# Tuning a minibinder against janus-B

A loop tyrosine, next to a glycine and not far from a helix bearing acidic side chains, is the landmark of this site on sex-regulated protein janus-B. The binder is a 76-residue helical miniprotein. All structures and outcomes here are computed rather than measured, so read every effect on binding as a prediction.

Target sequence: MEEKLKSIEPVSIDAGTFKYILVKVYDPDNEETIGKFIVRGLASAEYHGDIYEVTTPDIEKLGFECECVGGGRIKHDPDAKTIHVYGYSQGYGRADHFVTCRLLKEKYPDYVKIDFSNDGY

Starting binder: MERVRRELRRLPREDLLPFFRESARELVREHEADLREYRRYGRLGGDAPPGLAKVFRQKMELLRRSYERQLRRHAA

Here is the predicted structure of the unmutated complex.
């Protein structure tokens, strides 16, 4: 299970401005001892739930369960090497954007600015 | 859902079905209240009723899976 959990990409996002979700991935039989947060953002998604539906099948095939713990939006400018995280999901609520930014900084250590706001939509 | 899953793990078998049914009813009530709120306040740019339906479906499926898992554990 630990090796399979490591195989799950922590961050997958597009370029531009798009909706994102923060997902808790956990072993349903050892929920307290295994958990990982992942970030998924898709420019093609009309709703935050659309991102969840495309995200979960491959993770569930590995034996994990997923829970969306909130959402928002990301503005990702790969040319400027900046990311801004903001907003919320009407259905899932506001994600903990601090957690999201920590994961983004791990994937994009060369970016000049990765920040968040709990204001806006 | 974490709280609900935690409760299901600790309950004896005879309490699983009543707890599942009450939790399912609570999810239905939350969904109906959310739909009423979205219509009343006209939220723009957020998840519309279709997105809200997807969220509700996901929560109900997670509840169902958790319940079935605990039934299997008690059958062992």
């Amino acid at each position: 299970m630990e090796e399979k959990l490591k195989s799950i990409e922590p961050v997958s996002i597009d370029a531009g401005t798009f909706k994102y979700i923060l997902v808790k991935v956990y072993d349903p039989d050892n929920e307290e001892t295994i958990g990982k947060f992942i970030v998924r953002g898709l420019a093609s998604a009309e709703y935050h739930g659309d991102i969840y539906e495309v995200t979960t099948p491959d993770i569930e095939k590995l034996g994990f369960e997923c829970e969306c713990v909130g959402g928002g939006r990301i503005k990702h400018d790969p040319d400027a090497k900046t990311i801004h995280v903001y907003g919320y999901s009407q259905g899932y609520g506001r994600a903990d954007h601090f957690v999201t930014c920590r994961l983004l900084k791990e994937k994009y250590p060369d970016y000049v600015k990765i920040d968040f706001s709990n204001d806006g939509y | 859902m974490e709280r609900v899953r935690r409760e299901l793990r600790r309950l004896p078998r005879e309490d699983l079905l009543p707890f599942f049914r009450e939790s399912a009813r609570e999810l239905v009530r939350e969904h109906e209240a959310d739909l009423r709120e979205y219509r009343r306040y006209g939220r723009l740019g957020g998840d519309a009723p279709p997105g809200l339906a997807k969220v509700f479906r996901q929560k109900m499926e997670l509840l169902r899976r958790s319940y079935e898992r605990q039934l299997r554990r008690h059958a062992a």

That tyrosine is target Tyr92, which the binder meets with helix 3. Binder helix 1 lies by target Tyr26, Glu31 and Glu67. Each round mutates the parent sequence, meaning the best binder so far.

## Round 1: R57L/Q58H

With R57L/Q58H, predicted binding improves greatly relative to the parent sequence. In helix 3, Gln58 packs against target Tyr52 and hydrogen-bonds to Tyr92. His58 keeps both contacts and adds packing and a hydrogen bond with target Glu53, while Leu57 gives up the arginine's salt bridge to that glutamate.

The histidine ring may be the better partner for this partly aromatic, partly acidic patch, but the mutations come together and share the credit. Both carry forward.

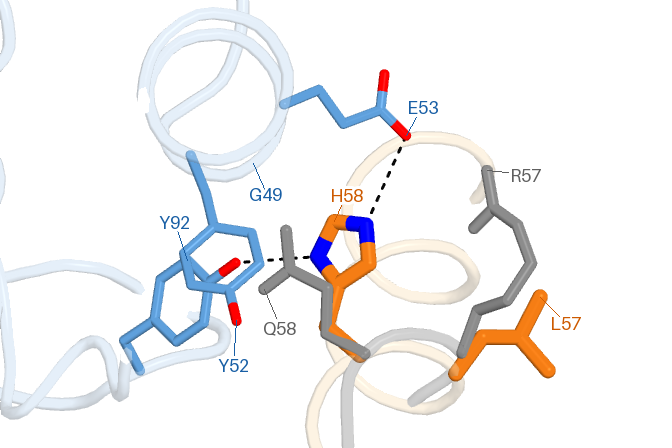
R57L/Q58H with target Gly49, Tyr52, Glu53 and Tyr92, showing old side chains in gray, new ones in orange and target residues in blue. Throughout, dashed lines are the polar contacts of just the one model drawn; the description keeps to bonds found in a majority of the models.

## Round 2: H31Y/G51M

Basically, H31Y/G51M leaves predicted binding about where it was. His31 in helix 2 only grazes target Gly91, and Tyr31 finds no lasting partner. Met51 in helix 3 rests against target Tyr47 and Gly49, but binder Glu2 and Lys59 lose packing elsewhere, perhaps cancelling the gain. The parent sequence stays.

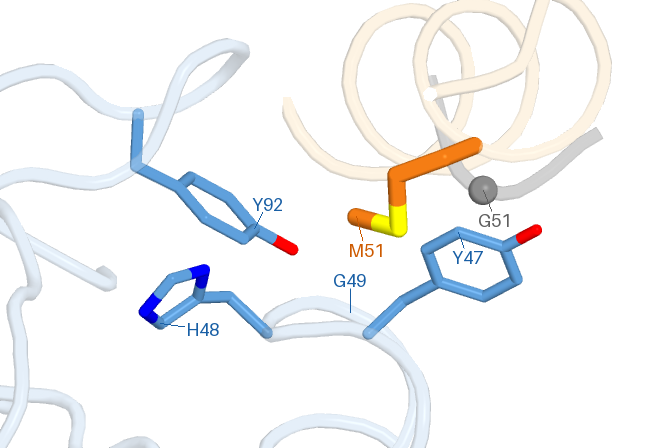
G51M with target Tyr47, His48, Gly49 and Tyr92.

## Round 3: R5Q/L52I

If R5Q/L52I is introduced, binding is predicted to weaken sharply. Arg5 in helix 1 packs against target Tyr26 and Glu31, hydrogen-bonds to the tyrosine and forms salt bridges with Glu31 and Glu67. The shorter, neutral glutamine keeps only the hydrogen bond.

In helix 3, Ile52 loses just a faint touch on target Gly91, so the missing charge is the likelier cause. Neither mutation is kept.

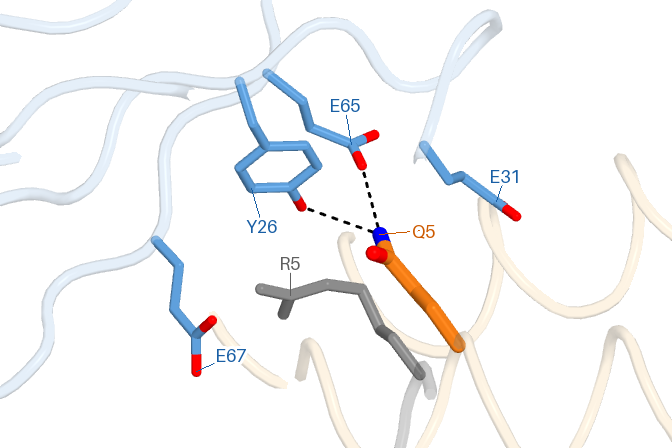
R5Q with target Tyr26, Glu31, Glu65 and Glu67.

## Round 4: A48L/V55W

Under A48L/V55W, the modelled interaction is strongly disfavoured. Loop residue Ala48 has no steady contact in the parent sequence, whereas Val55 in helix 3 sits against target Gly91 and Tyr92. The variant cannot be placed reliably, so its contacts are unknown. Tryptophan may simply be too bulky for the valine's space. Both mutations are dropped.

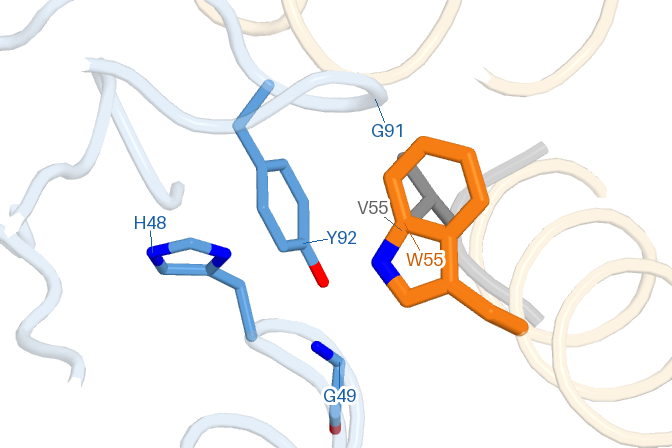
V55W, overlaid on the parent's pose, with target His48, Gly49, Gly91 and Tyr92.

## Round 5: L62Y/R69L

Introduce L62Y/R69L and you get a steep decline in predicted binding. Along helix 3, Leu62 leans on target Glu67, and Arg69 lies against target Pro28 while pairing with Glu65. No dependable bound model emerges. Added bulk, lost charge or both could be responsible, and the parent sequence stands.

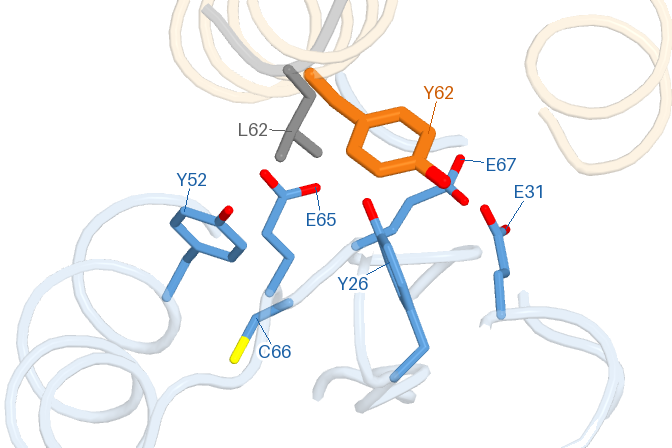
L62Y, overlaid on the parent's pose, with target Tyr26, Glu31, Tyr52, Glu65, Cys66 and Glu67.

## Round 6: M1Y/H31T

For M1Y/H31T, computed binding deteriorates severely. The binder's N-terminal Met1 has packing and a backbone hydrogen bond with target Glu67, while His31 merely brushes target Gly91. That makes the terminus the more plausible culprit, although the variant's placement is too uncertain to confirm it. The pair is discarded.

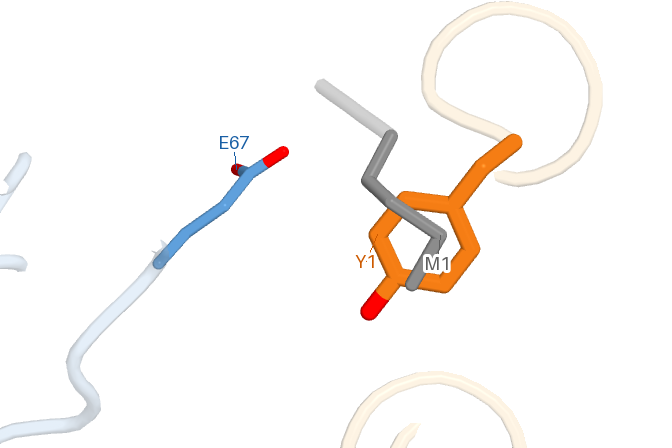
M1Y with target Glu67.

## Round 7: R69L

Basically, R69L pushes predicted binding far downward. Leucine cannot replace the arginine's salt bridge to target Glu65 and may not reach Pro28, and the model settles on no trustworthy arrangement. This mutation is damaging enough alone to account for round 5, which leaves the effect of L62Y unknown. Arg69 stays.

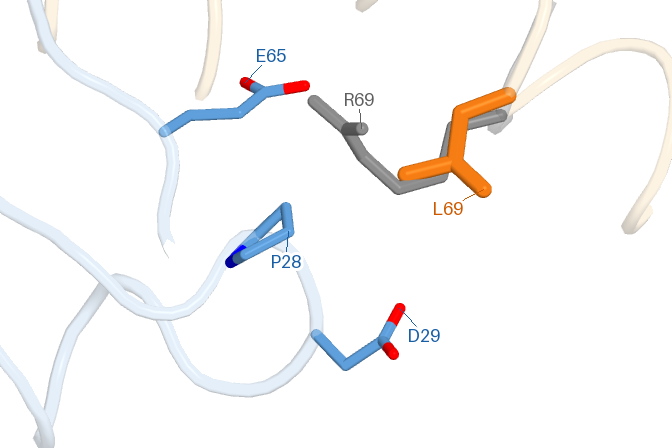
R69L, overlaid on the parent's pose, with target Pro28, Asp29 and Glu65.

## Round 8: E37K/D47L

If E37K/D47L goes into the binder, binding is expected to improve. Loop residue Asp47 has no stable partner in the parent sequence, while Leu47 packs against target Gln90. Binder Pro50 also gains contact with target Tyr47.

Position 37 in helix 2 makes no persistent contact as either glutamate or lysine, and this round cannot separate the two effects. Both mutations enter the parent sequence.

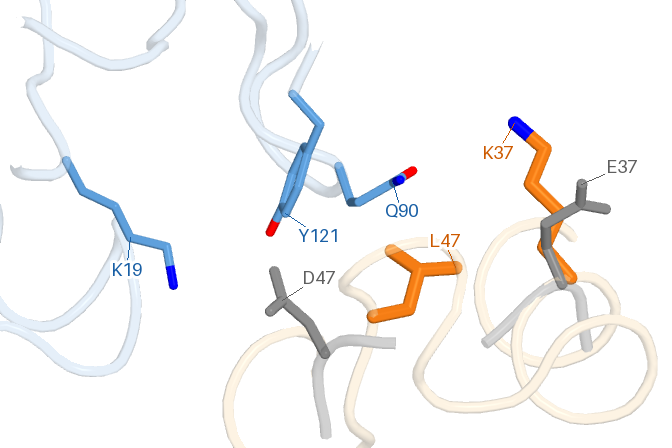
E37K/D47L with target Lys19, Gln90 and Tyr121.

## Round 9: M1R/R6V

Under M1R/R6V, the predicted interaction is heavily disfavoured. Arg1 loses methionine's packing and backbone hydrogen bond with target Glu67, and Val6 loses a marginal contact with target Glu32. Binder Glu2 also drops its salt bridge to target Lys24, and Arg5 its hydrogen bond to target Tyr26. The start of helix 1 seems to become unseated, and neither mutation is retained.

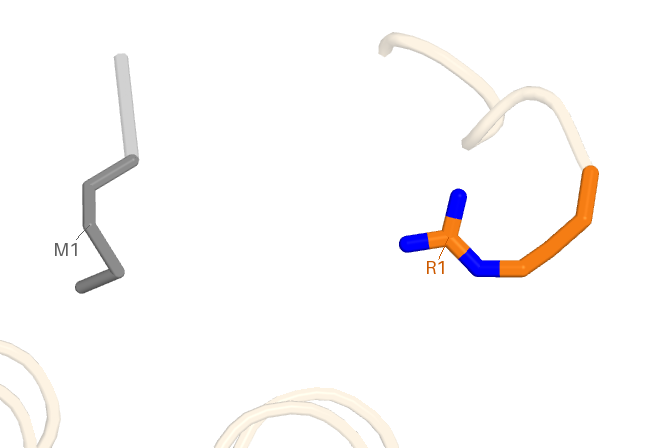
M1R, with the old binder overlaid on the new pose and no target residue near enough to draw.

## Round 10: R9A/H58Q

Introduce R9A/H58Q and what you get is a decline in modelled binding. Ala9 in helix 1 forfeits the arginine's salt bridges to target Glu31 and Glu32. Gln58 still meets target Tyr52 and Tyr92 and hydrogen-bonds to the Gly49 backbone, but lacks histidine's hold on Glu53. Both mutations release acidic partners, so either could contribute. The parent sequence is unchanged.

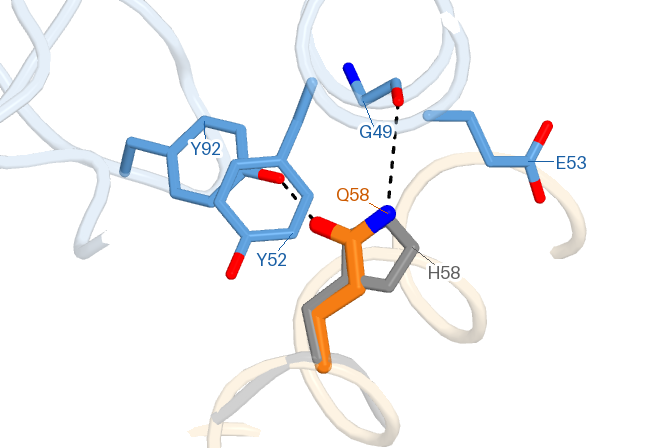
H58Q with target Gly49, Tyr52, Glu53 and Tyr92.

## Round 11: R5Y/R69Y

With R5Y/R69Y, predicted binding deteriorates drastically against the parent sequence. Tyrosine can pack and hydrogen-bond, but it cannot supply the salt bridges from Arg5 to target Glu31 and Glu67, or from Arg69 to target Glu65. Lost charge is a reasonable explanation, though there is no credible complex to inspect. Both arginines stay.

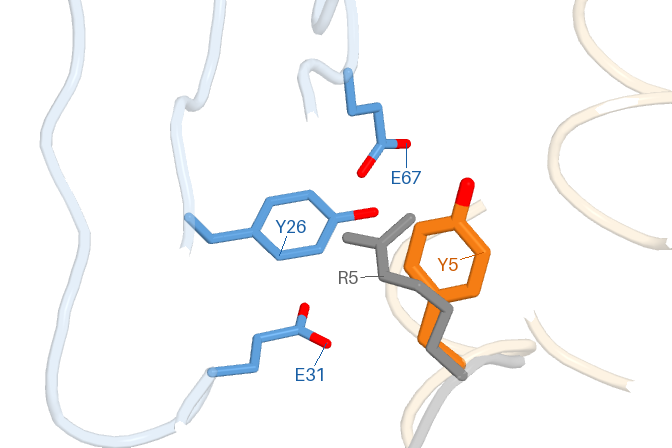
R5Y, overlaid on the parent's pose, with target Tyr26, Glu31 and Glu67.

## Round 12: R5V/A48E

Basically, R5V/A48E sends computed binding a long way down. Val5 hardly reaches target Tyr26 and has none of arginine's salt bridges. Glu48 keeps alanine's packing against target Tyr47 and adds a hydrogen bond, but brings negative charge close to target Glu46.

The pair is rejected. Every replacement of Arg5 so far fares badly, though always alongside another mutation.

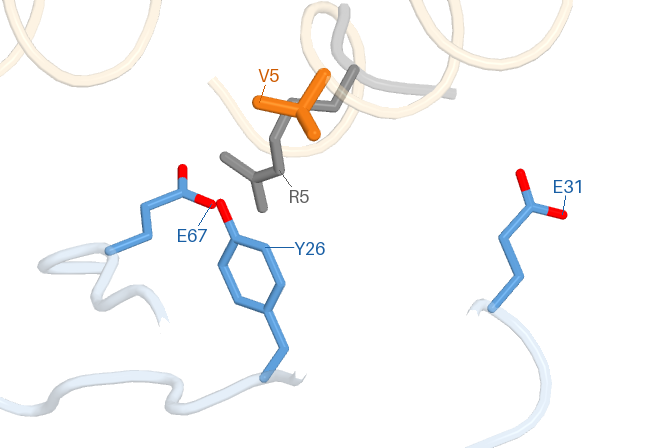
R5V with target Tyr26, Glu31 and Glu67.

## Round 13: K54A/V55T

If K54A/V55T is introduced, binding is expected to become much weaker. Lys54 in helix 3 lies across target Gly49 and Glu53 and pairs with Asp50 and Glu53. Alanine loses all of this, and binder His58 also lets go of target Gly49 and Glu53.

Thr55 preserves valine's packing against target Gly91 and Tyr92, so suspicion falls mainly on K54A, though threonine's polarity might cost something too. Neither is adopted.

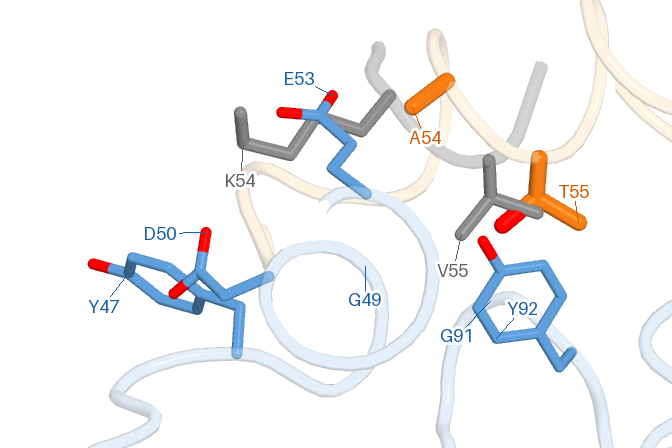
K54A/V55T with target Tyr47, Gly49, Asp50, Glu53, Gly91 and Tyr92.

## Round 14: R9K/R65D

Under R9K/R65D, interaction with the target is predicted to be strongly disfavoured. Lys9 keeps the charge that Arg9 offers target Glu31 and Glu32, with less reach. Asp65 reverses the charge where helix 3 forms a salt bridge with target Glu60. Repulsion there is plausible, but the variant has no reliable pose in which to check it. The parent sequence holds.

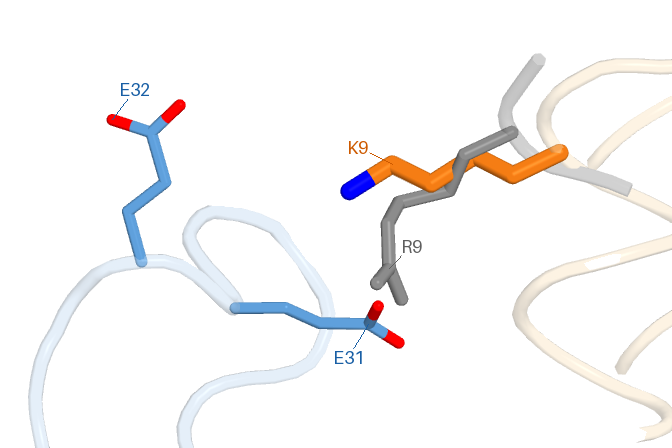
R9K with target Glu31 and Glu32.

## Round 15: A48V/P50W

Introduce A48V/P50W and you get no real shift in predicted binding. Trp50, at the start of helix 3, rests on target Tyr47 as proline does, while Val48 loses alanine's contact with that ring. Packing against target Gln90 passes from binder Leu47 to Leu52. It looks like an even trade, and the pair is not carried forward.

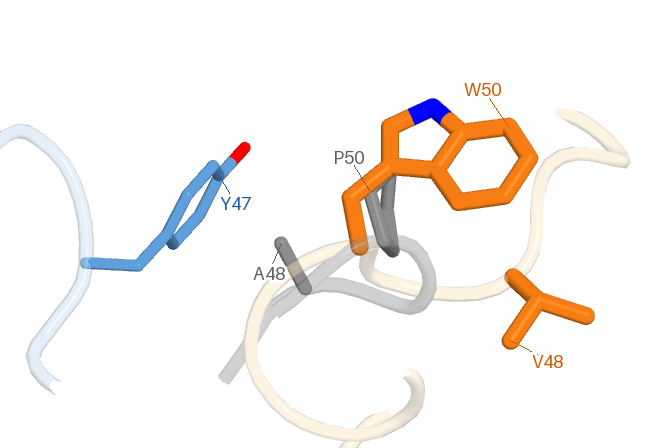
A48V/P50W with target Tyr47.

## Round 16: L47D

For L47D, modelled binding improves relative to the parent sequence. The restored aspartate exchanges leucine's packing against target Gln90 for hydrogen bonds to target Ser89 and His48, including the histidine's backbone. Binder Asp34 and Leu52 take up contact with Gln90. A small hydrogen-bond acceptor seems to suit this polar spot, and it is kept.

This also points to E37K as the helpful part of round 8. Direct contacts do not explain that, though longer-range attraction to the acidic site might.

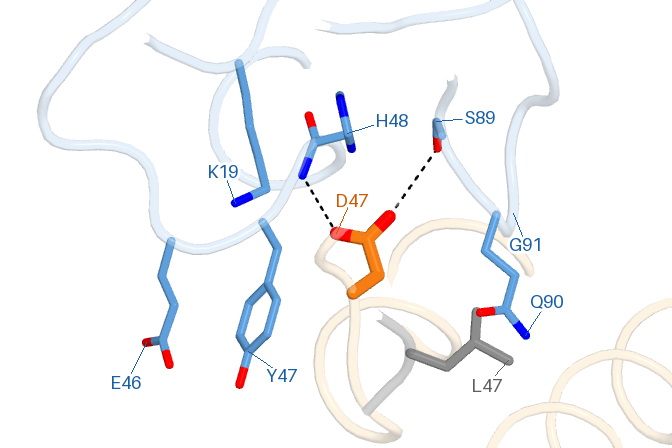
L47D with target Lys19, Glu46, Tyr47, His48, Ser89, Gln90 and Gly91.

## The resulting design and what the target wants

The best design in the series is the round 16 variant. It differs from the start by E37K/R57L/Q58H and is predicted to bind far better, with a confidently modelled interface.

Final binder: MERVRRELRRLPREDLLPFFRESARELVREHEADLRKYRRYGRLGGDAPPGLAKVFLHKMELLRRSYERQLRRHAA

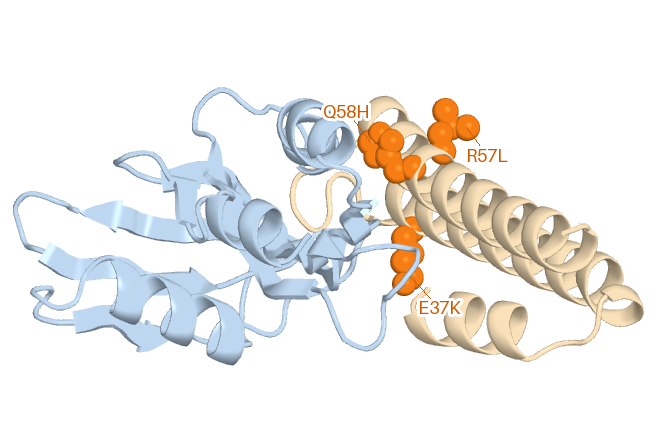
The whole final complex, with the target in pale blue, the binder in pale orange and side chains that differ from the start as orange spheres.

The predictions favor long, positive side chains facing the target's acidic residues. The cleanest case is binder Arg69, against target Pro28 and Glu65. Paired mutations also support Arg5 at target Tyr26, Glu31 and Glu67, Arg9 at target Glu31 and Glu32, Lys54 at target Asp50 and Glu53, and Arg65 at target Glu60.

Around target Tyr92, they favor a compact Val55 and a His58 that also reaches target Tyr52 and Glu53, accompanied by binder Leu57. Elsewhere on the binder, they prefer aspartate to leucine at 47, lean toward keeping Met1, and indirectly support Lys37.

The changes to avoid, on these predictions, are neutralizing or reversing the positive side chains and, less certainly, crowding position 55 or disturbing the N-terminus. Extra bulk at binder positions 50 and 51 appears tolerated, but brings no predicted gain in the pairs tried.